The starting design was an antibody Fv modelled against a winged helix DNA-binding domain-containing protein from Porphyromonas. All structures and binding effects described here came from computational prediction, not laboratory testing. Residues are numbered sequentially along each chain.

Target: MLEPLNPLFMSELRLAIMSILIAVEEADFLYIKEQTGATAGNISVQLDKLSSAGYIEIEKGFSGKRTRTTCRVTEEGSRAFQAHFEVLKTYFDTGSK

Starting design: VH: QVQLQESGAEVMKPGASVKISCKATGYTLTEYIMEWMKQRPGGGLEYIGEIDLSDGEAYYNEKFKGKATFTADTSSNTAYMQLSSLTSEDSAVYYCARHLLFGTYWGQGTTLTVSS VL: DIELTQSPATLSVTPGDSVSLSCRASQSVFDDLHWYQQKSHEPPRLLIKYADELMSGIPSRFSGSGSGTDFTLSINSVETEDFGMYFCGQSYGGPWTFGGGTKLEIK

The Fv sat across the target helix running from A40 to S52, with heavy-chain L101 and F102 and light-chain W96 against V45. Heavy-chain E50 hydrogen-bonded to the backbone of target A40 and G41, while heavy-chain D52 and E57 paired with target K33. Light-chain D31, D32 and K49 formed salt bridges with target K49, R14 and D48, respectively, and light-chain F30 and Y92 lay beside target M10.

Heavy-chain I33S+L101I improved predicted binding over the starting design. In CDR-H1, the isoleucine had rested on target A40, whereas serine only grazed A40 and G41. In CDR-H3, I101 kept the leucine's contact with target V45. Heavy-chain E50 also gained packing and a hydrogen bond with target T39, perhaps because the smaller serine made room. Neither change could be credited separately, and the pair became the current lead.

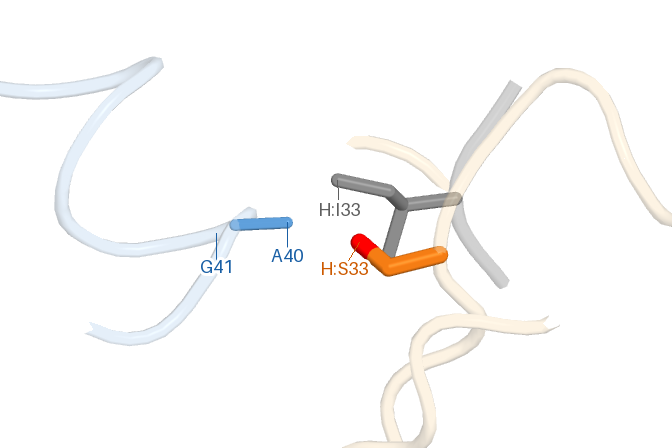
Heavy-chain I33S near target A40 and G41, with the old side chain gray, the new one orange and target residues blue. The close-ups each come from a single predicted structure, whose polar contacts are dashed; a bond that most other predictions lack is treated as absent in the text.

Light-chain Y92R, in CDR-L3, lowered predicted affinity. Arginine retained the tyrosine's hydrogen bond to the target M10 backbone and its contact with S11, but stopped packing against M10 and brought a positive charge near target R14. Heavy-chain E50 also lost its contacts with target T39. Charge repulsion and poorer packing were plausible causes, and the change was dropped.

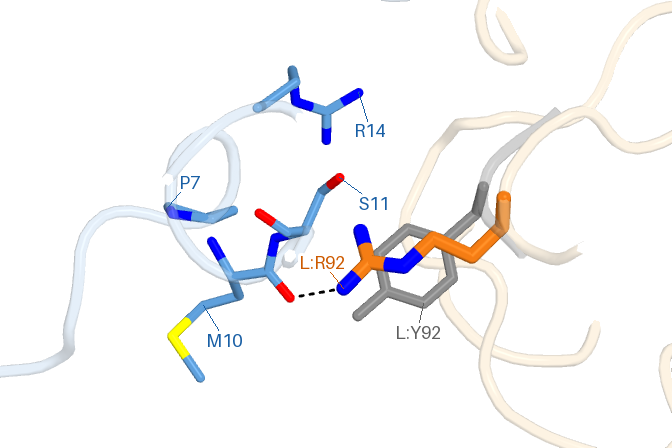
Light-chain Y92R with target P7, M10, S11 and R14.

Light-chain K49H+W96Y was predicted to weaken binding greatly, and the model could not place this mutant reliably. The framework lysine had paired with target D48, and the CDR-L3 tryptophan had covered target G41, N42 and V45. Histidine is mostly uncharged and tyrosine has a smaller ring, so either change could have been responsible. Neither was kept.

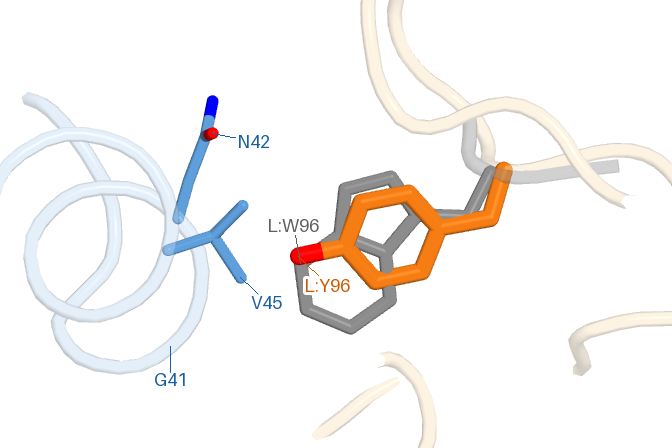
Light-chain W96Y with target G41, N42 and V45.

With light-chain G94M, predicted affinity was much higher. The CDR-L3 glycine had made no consistent contact, whereas methionine packed against target N42, although light-chain W96 lost its contact with target G41. The long, flexible side chain probably filled unused space at the interface. This mutant became the current lead.

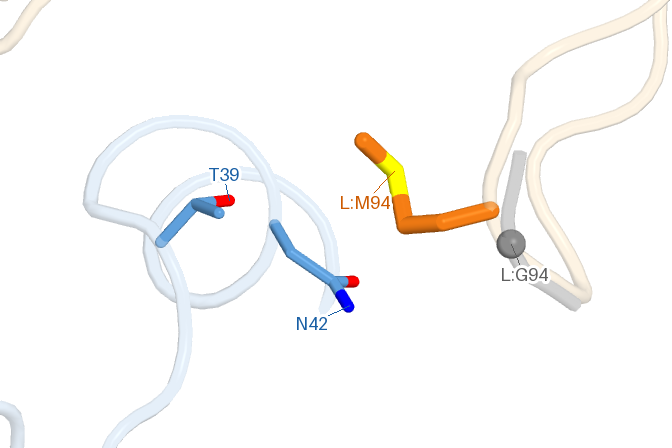
Light-chain G94M with target T39 and N42.

Light-chain Y92F improved predicted binding. In the current lead, tyrosine had touched target S11 and hydrogen-bonded to the M10 backbone. Phenylalanine gave up that bond and packed against both residues. Together with the arginine result, this suggested that nonpolar packing mattered more here than the hydrogen bond. The change was carried forward.

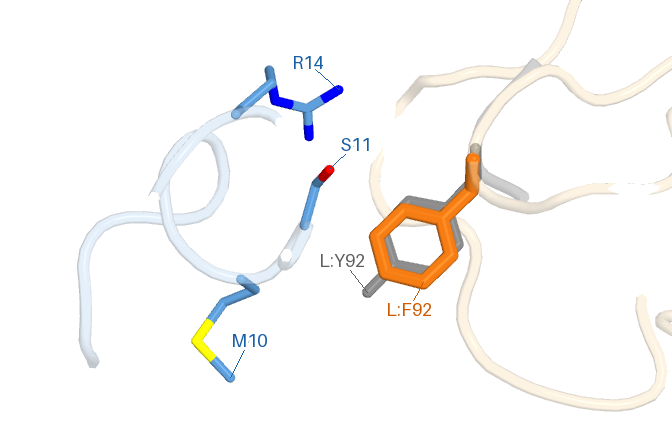
Light-chain Y92F with target M10, S11 and R14.

Light-chain F30Y left predicted binding essentially unchanged. Both rings at this CDR-L1 position lay against target P7 and M10, and the added hydroxyl found no partner on the target. The current lead kept phenylalanine.

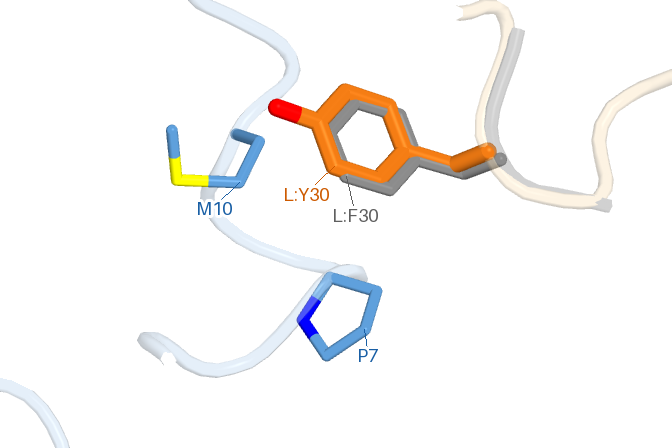
Light-chain F30Y with target P7 and M10.

Heavy-chain H99R, in CDR-H3, made little difference to predicted affinity. Histidine had only brushed target S44, while arginine reached target D48 to form a salt bridge. However, it also approached the positive target K60, and heavy-chain E50 lost its hydrogen bond to the target A40 backbone. The gain and losses may have cancelled, and the change was not adopted.

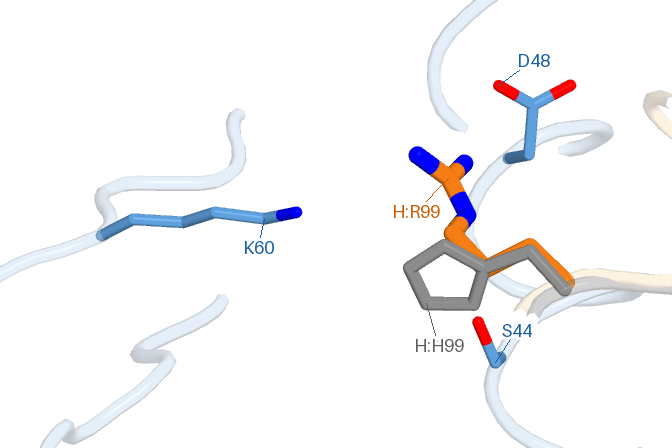
Heavy-chain H99R with target S44, D48 and K60.

Heavy-chain E50R sharply reduced predicted binding and yielded no dependable pose. The CDR-H2 glutamate had hydrogen-bonded to target T39 and the backbone of A40 and G41. Those residues begin a helix, where exposed backbone NH groups generally favor a negative partner. A longer, positive arginine was probably a poor match, so glutamate stayed.

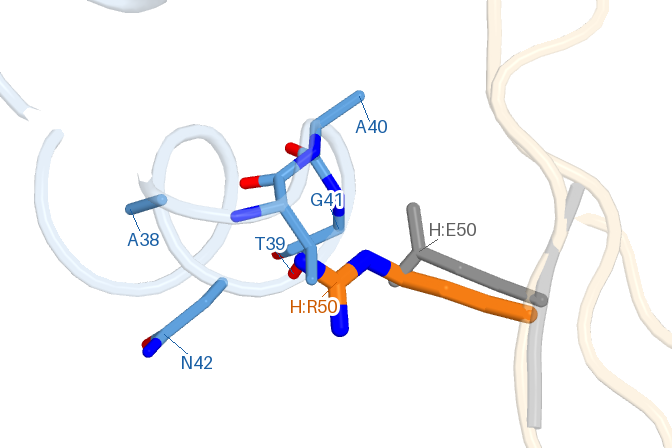
Heavy-chain E50R, laid onto the earlier design's pose, with target A38, T39, A40, G41 and N42.

Light-chain D32T was far inferior by the score, and its placement on the target was uncertain. In the current lead, this CDR-L1 aspartate bridged target R14 and K49. Neutral threonine could not supply those salt bridges, which likely explained the drop. The change was discarded.

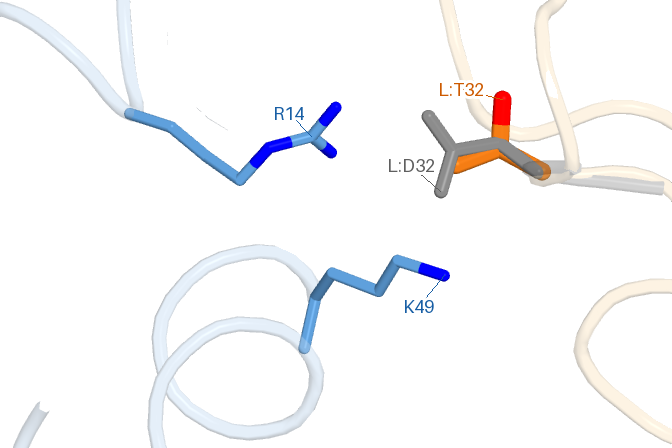
Light-chain D32T, laid onto the earlier design's pose, with target R14 and K49.

For heavy-chain E31D+L53P, predicted binding stayed about level. In CDR-H1, aspartate kept the glutamate's packing against target T67 and added a hydrogen bond to it. At CDR-H2 position 53, neither leucine nor proline touched the target consistently. The extra bond brought no evident benefit in this pair, which was set aside.

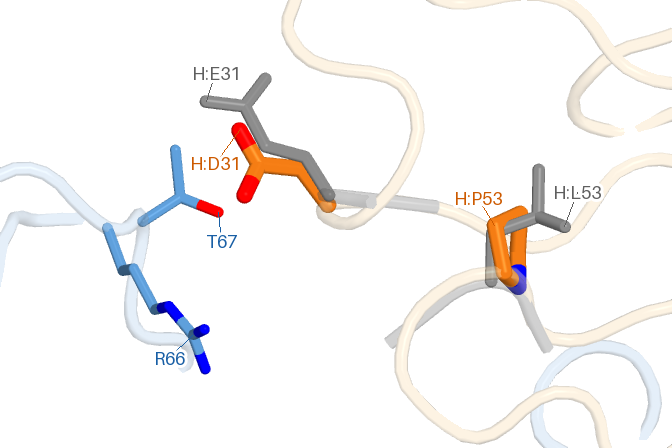
Heavy-chain E31D+L53P with target R66 and T67.

Light-chain D32F+F92L gave much lower predicted affinity, with no trustworthy pose. It replaced both the acid between target R14 and K49 and the ring on target M10 and S11. Since D32T alone had caused a large drop, losing the charge could have been enough, and the leucine's effect remained unknown. The current lead stood.

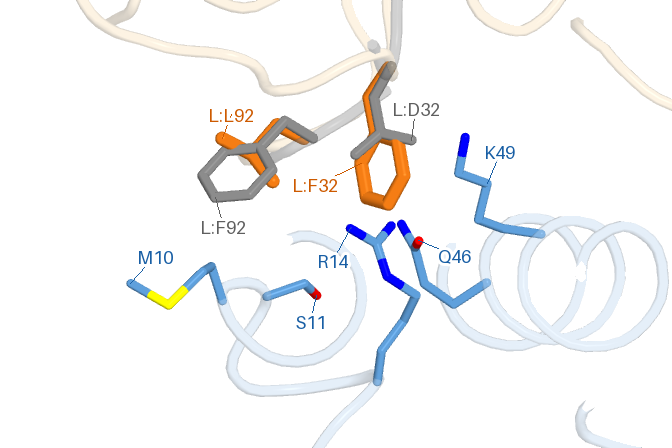
Light-chain D32F+F92L, laid onto the earlier design's pose, with target M10, S11, R14, Q46 and K49.

Heavy-chain H99R + light-chain F30Y was predicted to bind about as well as the current lead. Tyrosine again matched phenylalanine's packing on target P7 and M10. This time, arginine hydrogen-bonded to target S44, which histidine had just skimmed, and made no salt bridge to D48. Changes that were neutral apart remained neutral together, and neither was retained.

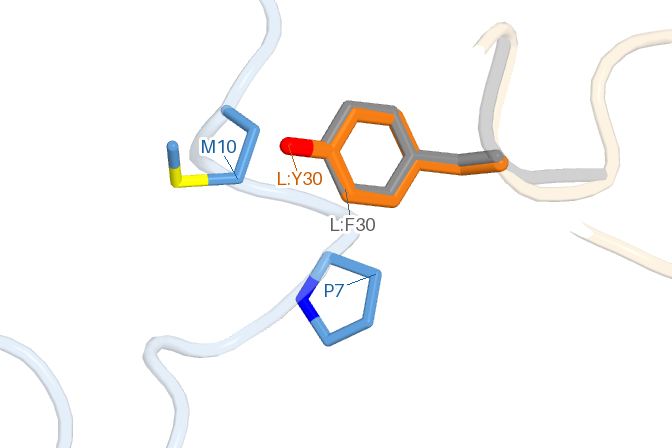
Light-chain F30Y with target P7 and M10.

Heavy-chain E31D+H99R had no clear effect on predicted binding. Residue 31 left target T67 and lightly touched target F29, while residue 99 moved from the edge of target S44 to near K60. Heavy-chain E50 lost its backbone hydrogen bond to target A40, and heavy-chain D52 its packing there. The contacts did not explain why these losses cost so little, but arginine's shifting partners suggested it had no settled role. The pair was not taken forward.

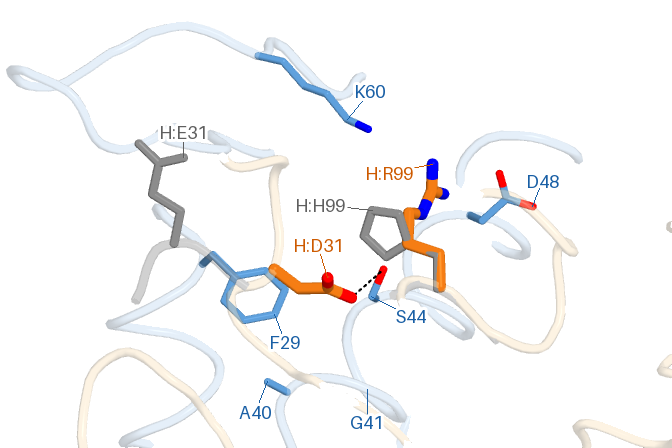
Heavy-chain E31D+H99R, with the old binder laid onto the new pose, beside target F29, A40, G41, S44, D48 and K60.

Heavy-chain E50T+D52Y, both in CDR-H2, was predicted to weaken binding considerably. Threonine lost the glutamate's hydrogen bonds to target T39, A40 and G41, keeping only a glancing contact with G41. Tyrosine exchanged the aspartate's salt bridge with target K33 for packing across F29, L30 and K33, while still touching A40. Light-chain W96 also regained target G41. The added packing apparently could not offset the lost polar contacts, though the two changes were not separated. Both were dropped.

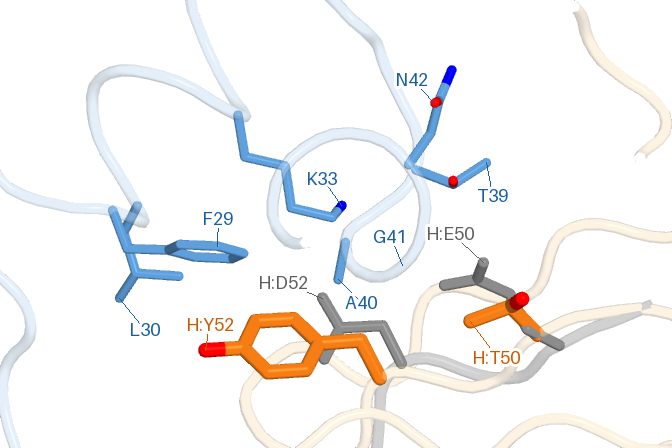
Heavy-chain E50T+D52Y with target F29, L30, K33, T39, A40, G41 and N42.

Predicted affinity was about the same with heavy-chain E57D. The shorter CDR-H2 acid preserved the salt bridge to target K33, whose flexible side chain could presumably accommodate either length. The current lead kept glutamate.

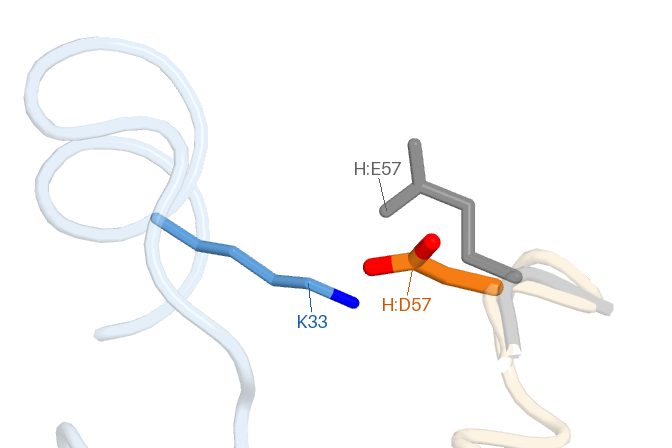
Heavy-chain E57D with target K33.

Heavy-chain D52S also left predicted binding largely unchanged. Serine lost the salt bridge to target K33 and the packing on A40, remaining only at the fringe of K33. Meanwhile, heavy-chain E31 gained contacts with target F29, R68 and the T69 backbone. These, or the nearby heavy-chain acids D55 and E57, may have compensated. The charge at position 52 thus seemed dispensable, pointing to E50T or the tyrosine's bulk in the earlier pair. Serine was not adopted.

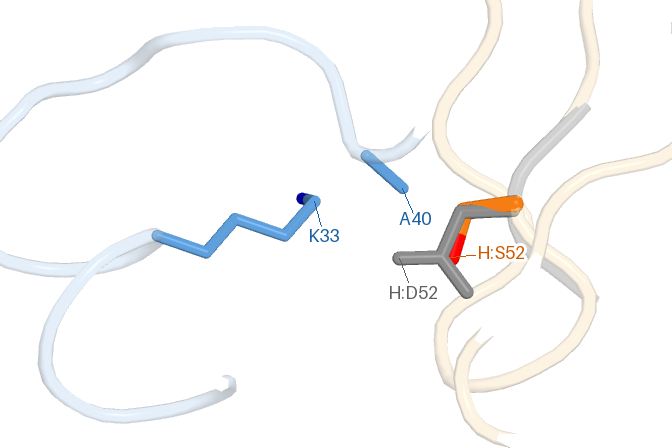
Heavy-chain D52S with target K33 and A40.

The best design overall carried heavy-chain I33S+L101I and light-chain Y92F+G94M. Its predicted binding was greatly improved over the start, and its interface was modelled with confidence.

Final design: VH: QVQLQESGAEVMKPGASVKISCKATGYTLTEYSMEWMKQRPGGGLEYIGEIDLSDGEAYYNEKFKGKATFTADTSSNTAYMQLSSLTSEDSAVYYCARHLIFGTYWGQGTTLTVSS VL: DIELTQSPATLSVTPGDSVSLSCRASQSVFDDLHWYQQKSHEPPRLLIKYADELMSGIPSRFSGSGSGTDFTLSINSVETEDFGMYFCGQSFGMPWTFGGGTKLEIK

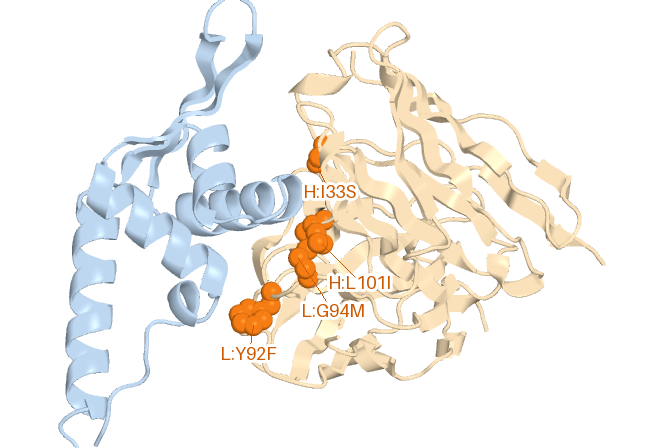
The final complex, with the target pale blue, the binder pale orange and side chains that differ from the start as orange spheres.

For this target, the predictions favored acids at heavy-chain 50, facing target T39, A40 and G41, and at light-chain 32, between target R14 and K49. Every mutant that replaced either acid had much lower predicted affinity. They also favored methionine over glycine at light-chain 94, against target N42, and phenylalanine at light-chain 92, against target M10 and S11. Arginine at that second position, near target R14, was best avoided.

The best design kept hydrophobic side chains at heavy-chain 101 and 102 and light-chain 96 around target V45, along with light-chain K49 opposite target D48. The predictions argued against changing light-chain K49 and W96 together, and favored heavy-chain S33 and I101 as a pair. There was more freedom at the edges: either ring tested suited light-chain 30, either acid suited heavy-chain 31 and 57, and serine was tolerated at heavy-chain 52.